A nanobody against a bacterial response regulator

Let's begin with a tyrosine. It sits on a helix of our target, a bacterial two-component DNA-binding response regulator, among a mix of charged and hydrophobic side chains. Every effect on binding that I describe comes from a calculation on a computed structure, and none from an experiment.

Here is the target: MSGEKILLVDDEKDILEYFGKALKREGFRVLTAENGEDSLVLAKRELPDLIVLDVIMQGMDGGEVAQILRETKETVNIPVIFLSAAVQENNEGIVKRYMYIAKVTPIVQIIAKIKEILRNGRVNG

And here is the starting nanobody: QVQLQESGGGLVQAGGSLRLSCAASGRTDSLGWIGWFRQAPGKEREFVTAIVWDEDITNYADSVKGRFTISRDNAKNTAYLQMNSLKPEDTAVYYCAGVEGLTLRRPSNAHYWGQGTQVTVSS

Computed backbone of the complex, before any changes:
């Protein structure tokens, strides 16, 4: 997993800083966005290998971002993981083709899931 | 797991200072954030501040910014809350809390809690 580019989207700067540093330590390239509008600009321009997306944000929320990503040719196939503040019975699940993970999930488990998704989606032709 | 124990609470005059300690034991290397919440009588437990266990990344509630400073000494497995310019509205039971995940901003985020220590600020 050398050099894969991850876009983190969350309107809380401390989360971006903490999680971003952890991902960089794992060898990822990390982009951050503090709002939905900036995330869409970055996703289209930078074409990250995976997007980690907060569900609830001020202004454009994660659902709106995900919908636009799927409607945009350049970004439609970029995998998205949603981060949720809620503790739920199923911390992982597929709703409309998205993985949901609770923000309180131990960070090592979140990183392991990211690596798993990138490994499974890694295609050279 | 992780166990948390607070100390340092007490009675102090408005304008004064206190330092709270939170000693962590057990699997402390699994902590993401450690910090404090507080609960005044008749109110819900509210976020005060948190620090990432192994980085100098902090978050503060607006009501305490500039007056409170969180720090840690990982050699002693202890987080500290320096409270300066205390006000009567800071009177509360202060709880140390910890989480292994990405955020510690709400009581429901916490995986671990201390027992609480009373801080009383008299006018």
């Amino acid at each position: 997993m050398s050099g894969e580019k991850i876009l983190l989207v969350d309107d809380e700067k401390d989360i971006l800083e903490y999680f971003g540093k952890a991902l960089k330590r794992e060898g990822f390239r990390v982009l951050t966005a503090e709002n939905g509008e900036d995330s869409l600009v970055l996703a289209k321009r930078e074409l990250p290998d995976l997007i980690v997306l907060d569900v609830i944000m001020q202004g454009m929320d994660g659902g709106e971002v995900a919908q636009i990503l799927r409607e945009t040719k350049e970004t439609v196939n970029i995998p998205v993981i949603f981060l949720s503040a809620a503790v739920q019975e199923n911390n992982e699940g597929i709703v409309k083709r998205y993985m949901y993970i609770a923000k309180v999930t131990p960070i090592v488990q979140i990183i392991a899931k990211i690596k798993e998704i990138l490994r499974n989606g890694r295609v050279n032709g | 797991q992780v166990q948390l124990q607070e100390s340092g609470g007490g009675l102090v005059q408005a304008g004064g200072s206190l330092r709270l300690s939170c000693a962590a034991s057990g699997r402390t290397d699994s902590l993401g954030w450690i910090g404090w919440f507080r609960q005044a009588p008749g109110k819900e437990r509210e976020f005060v501040t948190a620090i990432v266990w192994d980085e100098d990344i902090t978050n503060y509630a607006d009501s305490v910014k500039g007056r409170f400073t969180i720090s840690r000494d990982n050699a002693k497995n202890t987080a500290y809350l320096q409270m300066n310019s205390l006000k009567p509205e800071d009177t509360a039971v202060y709880y140390c809390a910890g989480v292994e995940g990405l955020t510690l901003r709400r009581p429901s985020n916490a995986h671990y809690w201390g027992q609480g220590t009373q801080v009383t600020v008299s006018s």

Residues are numbered sequentially along each chain, with no antibody scheme. Our tyrosine is the target's Tyr18, and the nanobody's Trp33, Val52, Ile57 and Leu102 gather around it. The nanobody's third binding loop, CDR3, also runs along the target from Lys103 to Ile107.

We start in CDR3 with Gly101→Ala, and computed binding falls sharply. The glycine just grazes the target's Tyr18 and the stretch from Lys103 to Ile107, whereas with alanine the nanobody cannot be placed reliably. There may be no room for even a methyl group. We keep the starting design.

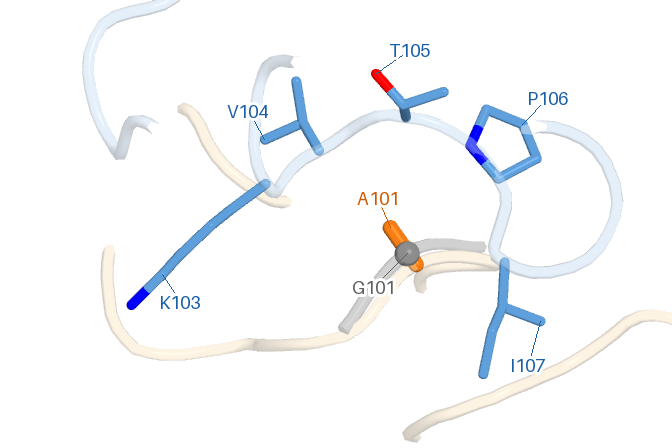
Gly101→Ala beside target residues Lys103 to Ile107, with the old residue gray, the new one orange and the target's residues blue. Throughout, dashed lines are the polar contacts of just the one model drawn; only those that persist from model to model count as bonds in the text.

Two positions along, Thr103→Ile gives a predicted gain. Threonine rests against the target's Ile15 and Lys103, and isoleucine here against Lys103 alone. A more hydrophobic side chain may suit the lysine's hydrocarbon stem, though the contacts offer no clear explanation. This becomes the best design so far.

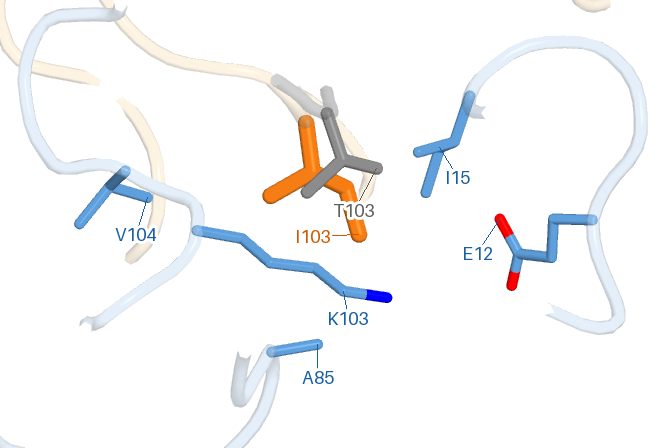
Thr103→Ile, with the target's Ile15, Ala85 and Lys103.

The next variant pairs Leu102→Ile with His111→Ser, both in CDR3, and computed binding goes up. Like leucine, Ile102 touches the target's Tyr18, Phe19 and Ile107 and shares a backbone hydrogen bond with its Lys103, but it trades packing on Ile110 for Ile15 and Lys103. Serine gives up the histidine's hydrogen bond to the backbone of target Val104, while nanobody Asn59 gains packing against target Asp14. Isoleucine's branching may fit this hydrophobic patch better, but we cannot credit either mutation alone. Both go forward.

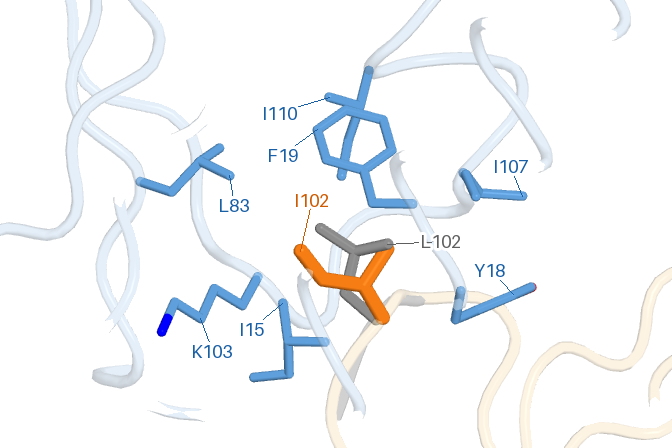
Leu102→Ile among the target's Ile15, Tyr18, Phe19, Lys103, Ile107 and Ile110.

Now take Gly32→Leu in CDR1 with Arg105→His in CDR3: a large predicted loss. The glycine brushes target Tyr18, and the arginine forms salt bridges with target Glu12 and Asp14. The variant has no dependable position on the target. Leucine may crowd the site, or the shorter, mostly neutral histidine may fail to pair with the acids, and we keep neither.

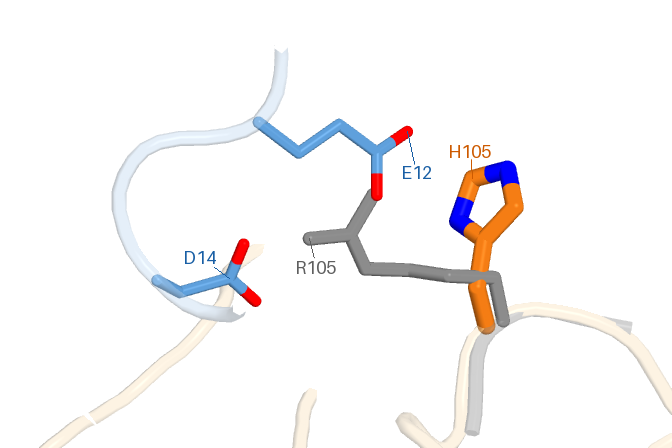
Arg105→His near the target's Glu12 and Asp14, overlaid on the earlier design's pose.

With Val99→Leu and Ile102→Phe in CDR3, the nanobody is far less likely to bind, by the model. Val99 lies against target Val104 and Ile102 sits in the hydrophobic patch, but once both are enlarged, the arrangement of the complex is uncertain. Overfilling at either position is plausible.

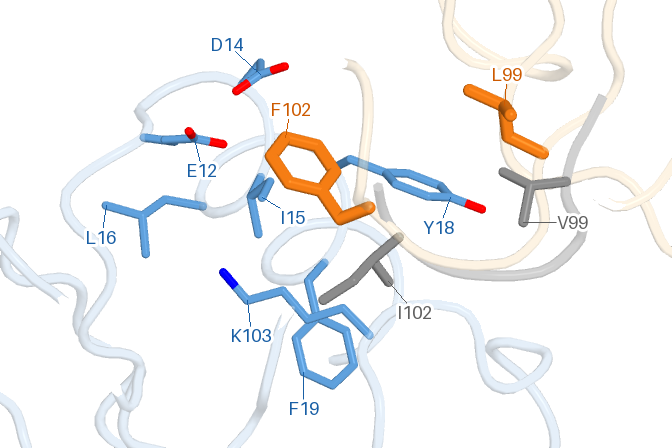
Ile102→Phe and Val99→Leu on the earlier pose, with the target's Ile15, Tyr18, Phe19 and Lys103.

Combining Ile57→Asn in CDR2 with Ile103→Thr is expected to hurt badly. Ile57 lies across the target's Asp14, Glu17 and Tyr18, and Ile103 by now touches both target Ile15 and Lys103. With polar replacements, no convincing complex emerges. Threonine at 103 was compatible with the starting interface, so I suspect the asparagine contributes, though it is not tested alone.

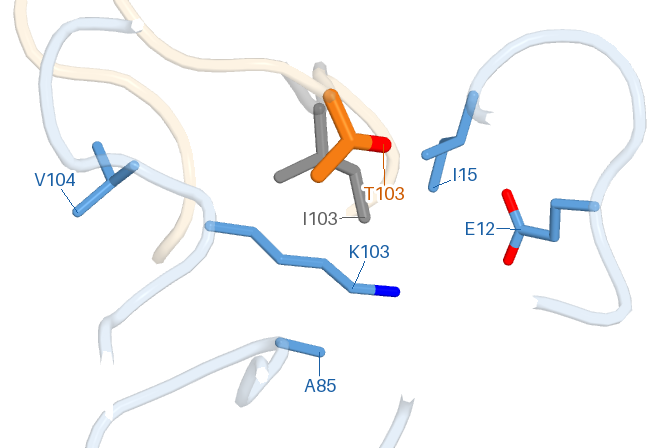
Ile103→Thr, with the target's Ile15, Ala85 and Lys103.

Next come Gly32→Thr and Gly101→Trp, which are predicted to diminish binding greatly. Both glycines skim target Tyr18, and their replacements leave the nanobody without a reliable placement. Since alanine alone is poorly tolerated at 101, tryptophan could account for this, whatever the threonine does.

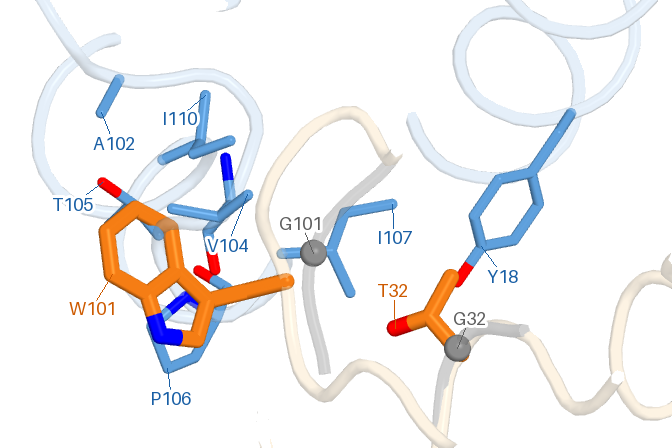
Gly101→Trp and Gly32→Thr on the earlier pose, near the target's Tyr18 and Val104 to Ile107.

Further along CDR3, Asn109→Asp is predicted to boost binding. Both side chains lean on target Val104, and nanobody Asn59 loses its packing on target Asp14, so the contacts do not explain the gain. The shapes are nearly identical, which suggests a role for the new negative charge. Asp109 joins the best design so far.

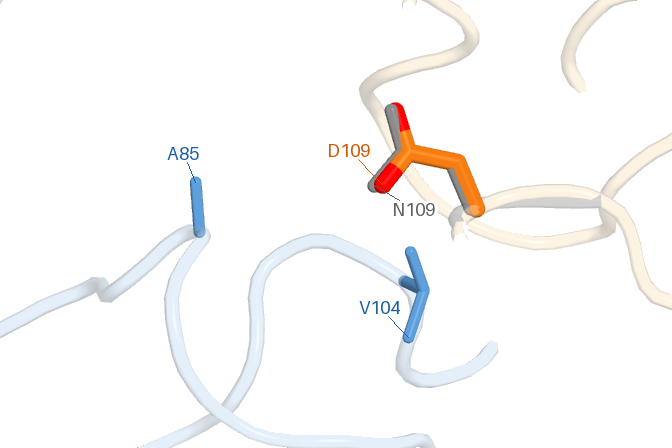
Asn109→Asp beside the target's Ala85 and Val104.

Back at the hydrophobic patch, Ile102→Gln brings a large predicted loss. Isoleucine nestles among the target's Ile15, Tyr18, Phe19, Lys103 and Ile107, while the glutamine variant cannot be positioned with any certainty. Burying a polar amide among these side chains is probably costly, and isoleucine stays.

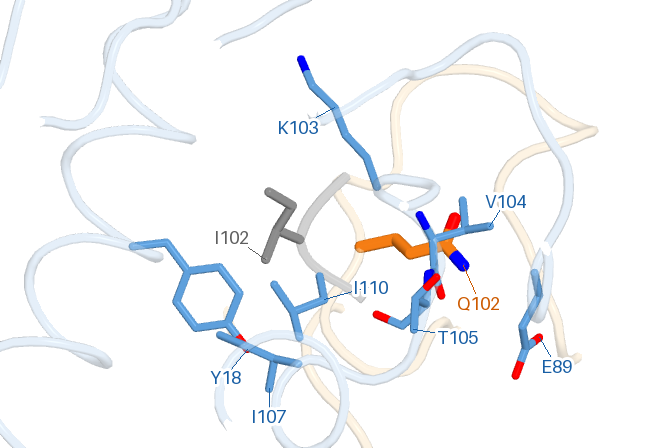
Ile102→Gln on the earlier pose, with the target's Tyr18, Lys103, Ile107 and Ile110.

With Arg105→Ile and Arg106→Ser in CDR3, computed binding goes down steeply. Arg105 pairs with the target's Glu12 and Asp14, and Arg106 donates a hydrogen bond to the backbone of its Ala85. Neither replacement holds a lasting contact. Nanobody Asn59 also loses its hydrogen bond to Asp14, and new packing between nanobody Ile57 and target Lys21 does not compensate. This acidic edge appears to favor long, positively charged side chains.

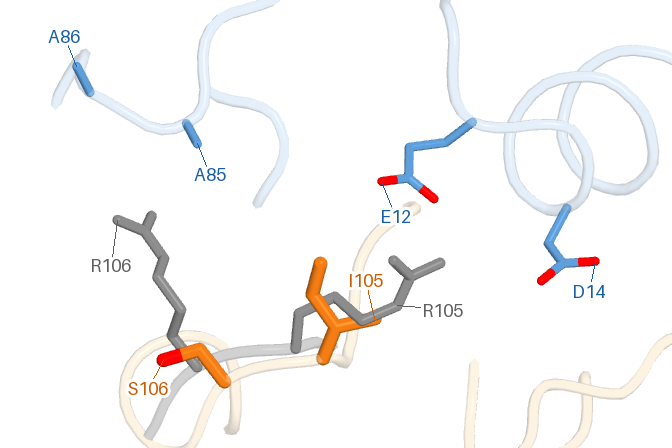
Arg105→Ile and Arg106→Ser, with the target's Glu12, Asp14, Ala85 and Ala86.

What about Ile102→Trp? It is expected to hurt severely. In place of the isoleucine's packing and its backbone hydrogen bond to target Lys103, we get no trustworthy complex. Tryptophan is hydrophobic but probably too bulky here, which would also fit the phenylalanine variant.

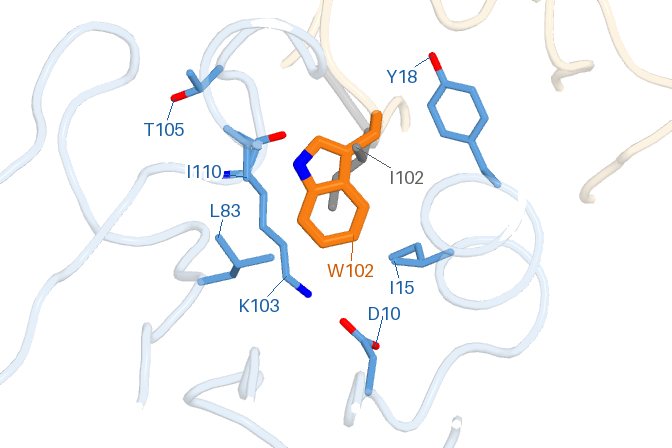
Ile102→Trp among the target's Ile15, Tyr18, Leu83, Lys103 and Ile110.

In CDR1, Trp33→Tyr leaves computed binding about the same. Tryptophan lies against the target's Asp14 and Tyr18. Tyrosine keeps the Tyr18 contact and forms a hydrogen bond to Asp14, while nanobody Ile102 picks up target Ile110. Either aromatic ring seems to serve, and the best design so far keeps its tryptophan.

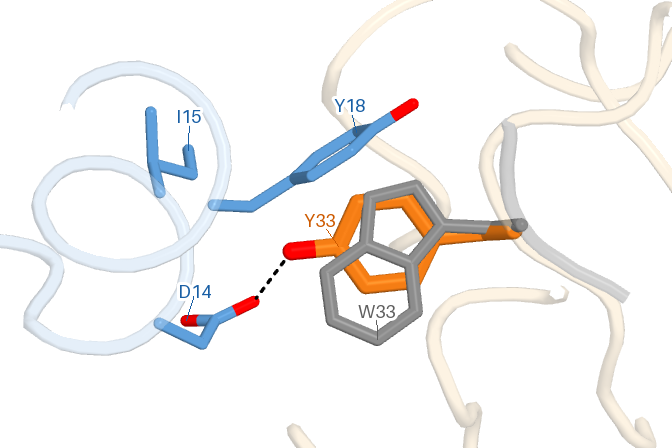
Trp33→Tyr beside the target's Asp14, Ile15 and Tyr18.

Val99→Ala in CDR3 is predicted to diminish binding. Valine reaches target Val104, whereas alanine has no persistent contact with the target. Losing that small hydrophobic pairing is the likely cost, so valine stays.

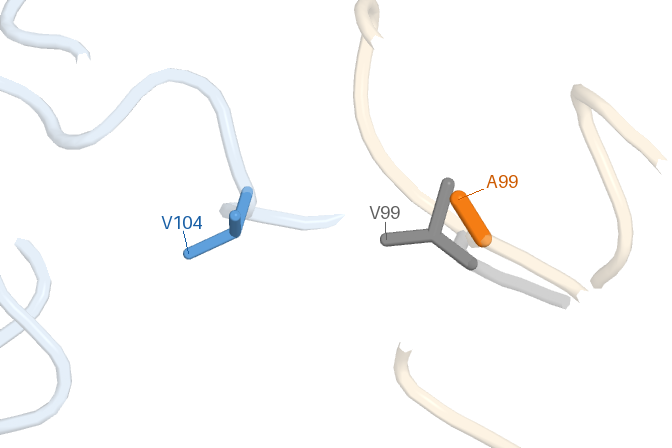
Val99→Ala next to the target's Val104.

The variant with Ile57→Ala and Asp109→Ile is much less likely to bind, by the model. Ile57 covers the target's Asp14, Glu17 and Tyr18, and Asp109 touches its Val104, but after the mutations the nanobody's position is unclear. Lost packing at 57, lost charge at 109, or both could be responsible.

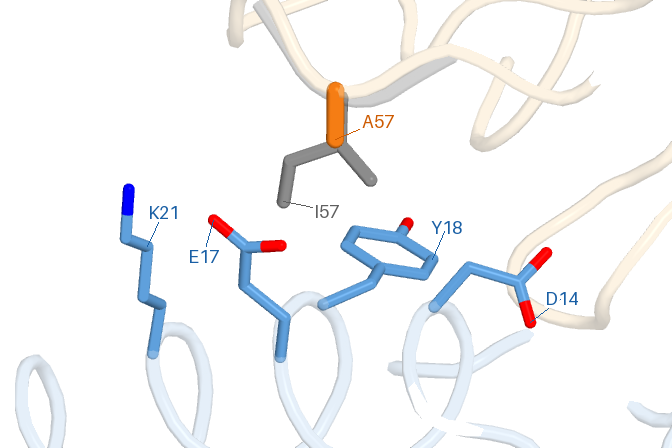
Ile57→Ala on the earlier pose, with the target's Asp14, Glu17, Tyr18 and Lys21.

Gly101→Ala comes up again, now in the best design so far, and the predicted loss is large. This time we can see contacts. Where glycine only skims the target, alanine presses on its Val104. Nanobody Val99 loses its own contact with that valine, and Ile102 loses its backbone hydrogen bond to target Lys103. The methyl group seems to push the loop out of place.

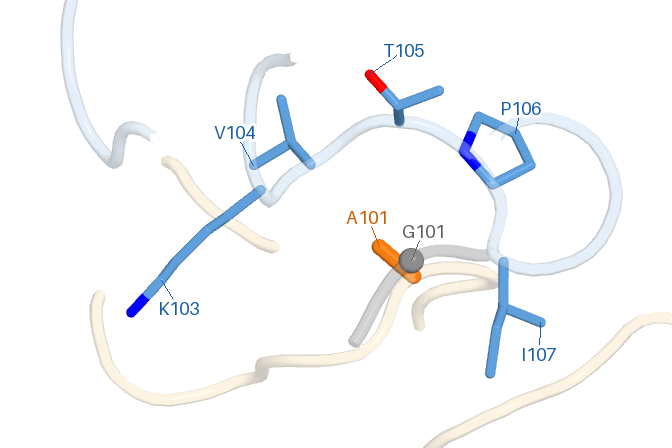
Gly101→Ala along the target's Lys103 to Ile107.

Over in CDR2, Val52→Ile sends computed binding down sharply. Both side chains touch target Tyr18, but with isoleucine present, nanobody Trp33 no longer does. One extra carbon may be enough to upset the packing around our tyrosine.

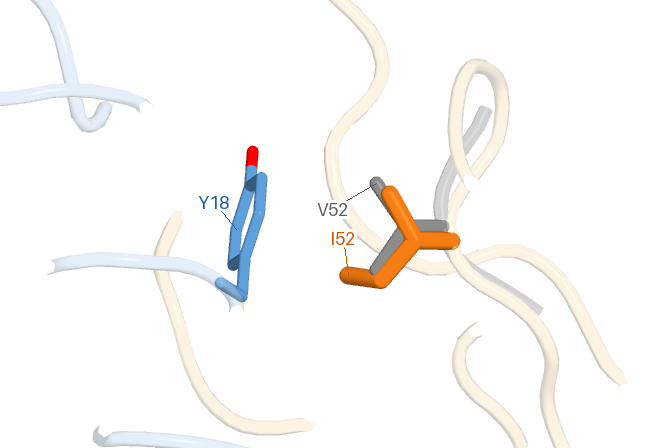
Val52→Ile beside the target's Tyr18.

Then there is Gly32→Tyr in CDR1, which is expected to hurt greatly. The glycine makes only glancing contact with target Tyr18, and with a ring in its place no credible complex forms in the model. The position may lack space, or the loop may need glycine's flexibility, and either would fit the leucine and threonine variants too.

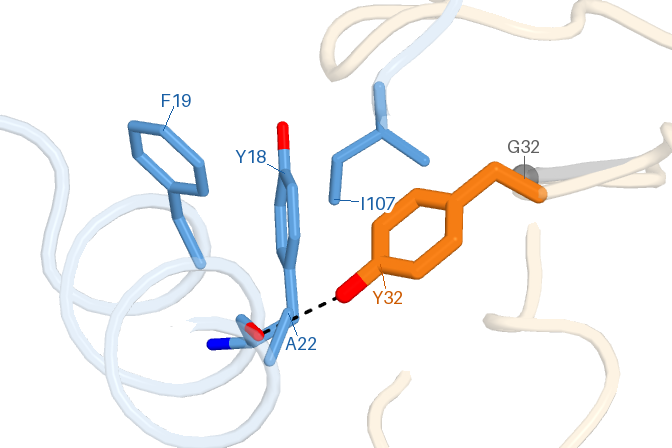
Gly32→Tyr near the target's Tyr18, Phe19, Ala22 and Ile107.

The best design overall carries Leu102→Ile, Thr103→Ile, Asn109→Asp and His111→Ser. Its computed binding is far better than the starting nanobody's, and its interface is predicted with confidence.

Here is its sequence: QVQLQESGGGLVQAGGSLRLSCAASGRTDSLGWIGWFRQAPGKEREFVTAIVWDEDITNYADSVKGRFTISRDNAKNTAYLQMNSLKPEDTAVYYCAGVEGIILRRPSDASYWGQGTQVTVSS

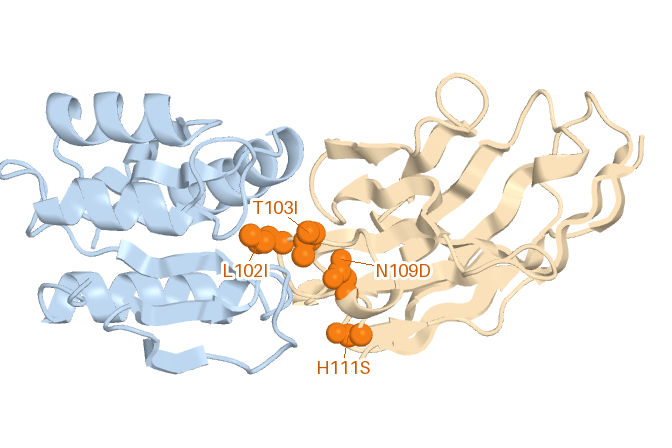
The final complex, with the target pale blue, the nanobody pale orange and the side chains that differ from the start as orange spheres.

So what does this target want from a binder? The predictions favor a medium-sized, branched hydrophobic residue at nanobody position 102, set among the target's Ile15, Tyr18, Phe19 and Ile107, with another isoleucine beside it at 103. They favor a CDR3 lying close enough for Glu100 and Ile102 to form backbone hydrogen bonds with the target's Ile107 and Lys103, and for Val99 and Asp109 to touch its Val104.

Around target Tyr18, they favor an aromatic ring at nanobody position 33, valine at 52 and probably isoleucine at 57. At the polar rim, nanobody Arg105 pairs with the target's Glu12 and Asp14, supported by hydrogen bonds from nanobody Asn59 and Arg106. Nanobody Glu55, never varied here, pairs with the target's Lys21 and Arg25.

The same predictions argue against replacing the glycines at 32 and 101, putting a polar or bulky aromatic residue at 102, enlarging Val52, trimming Val99, or removing the pair of arginines at 105 and 106.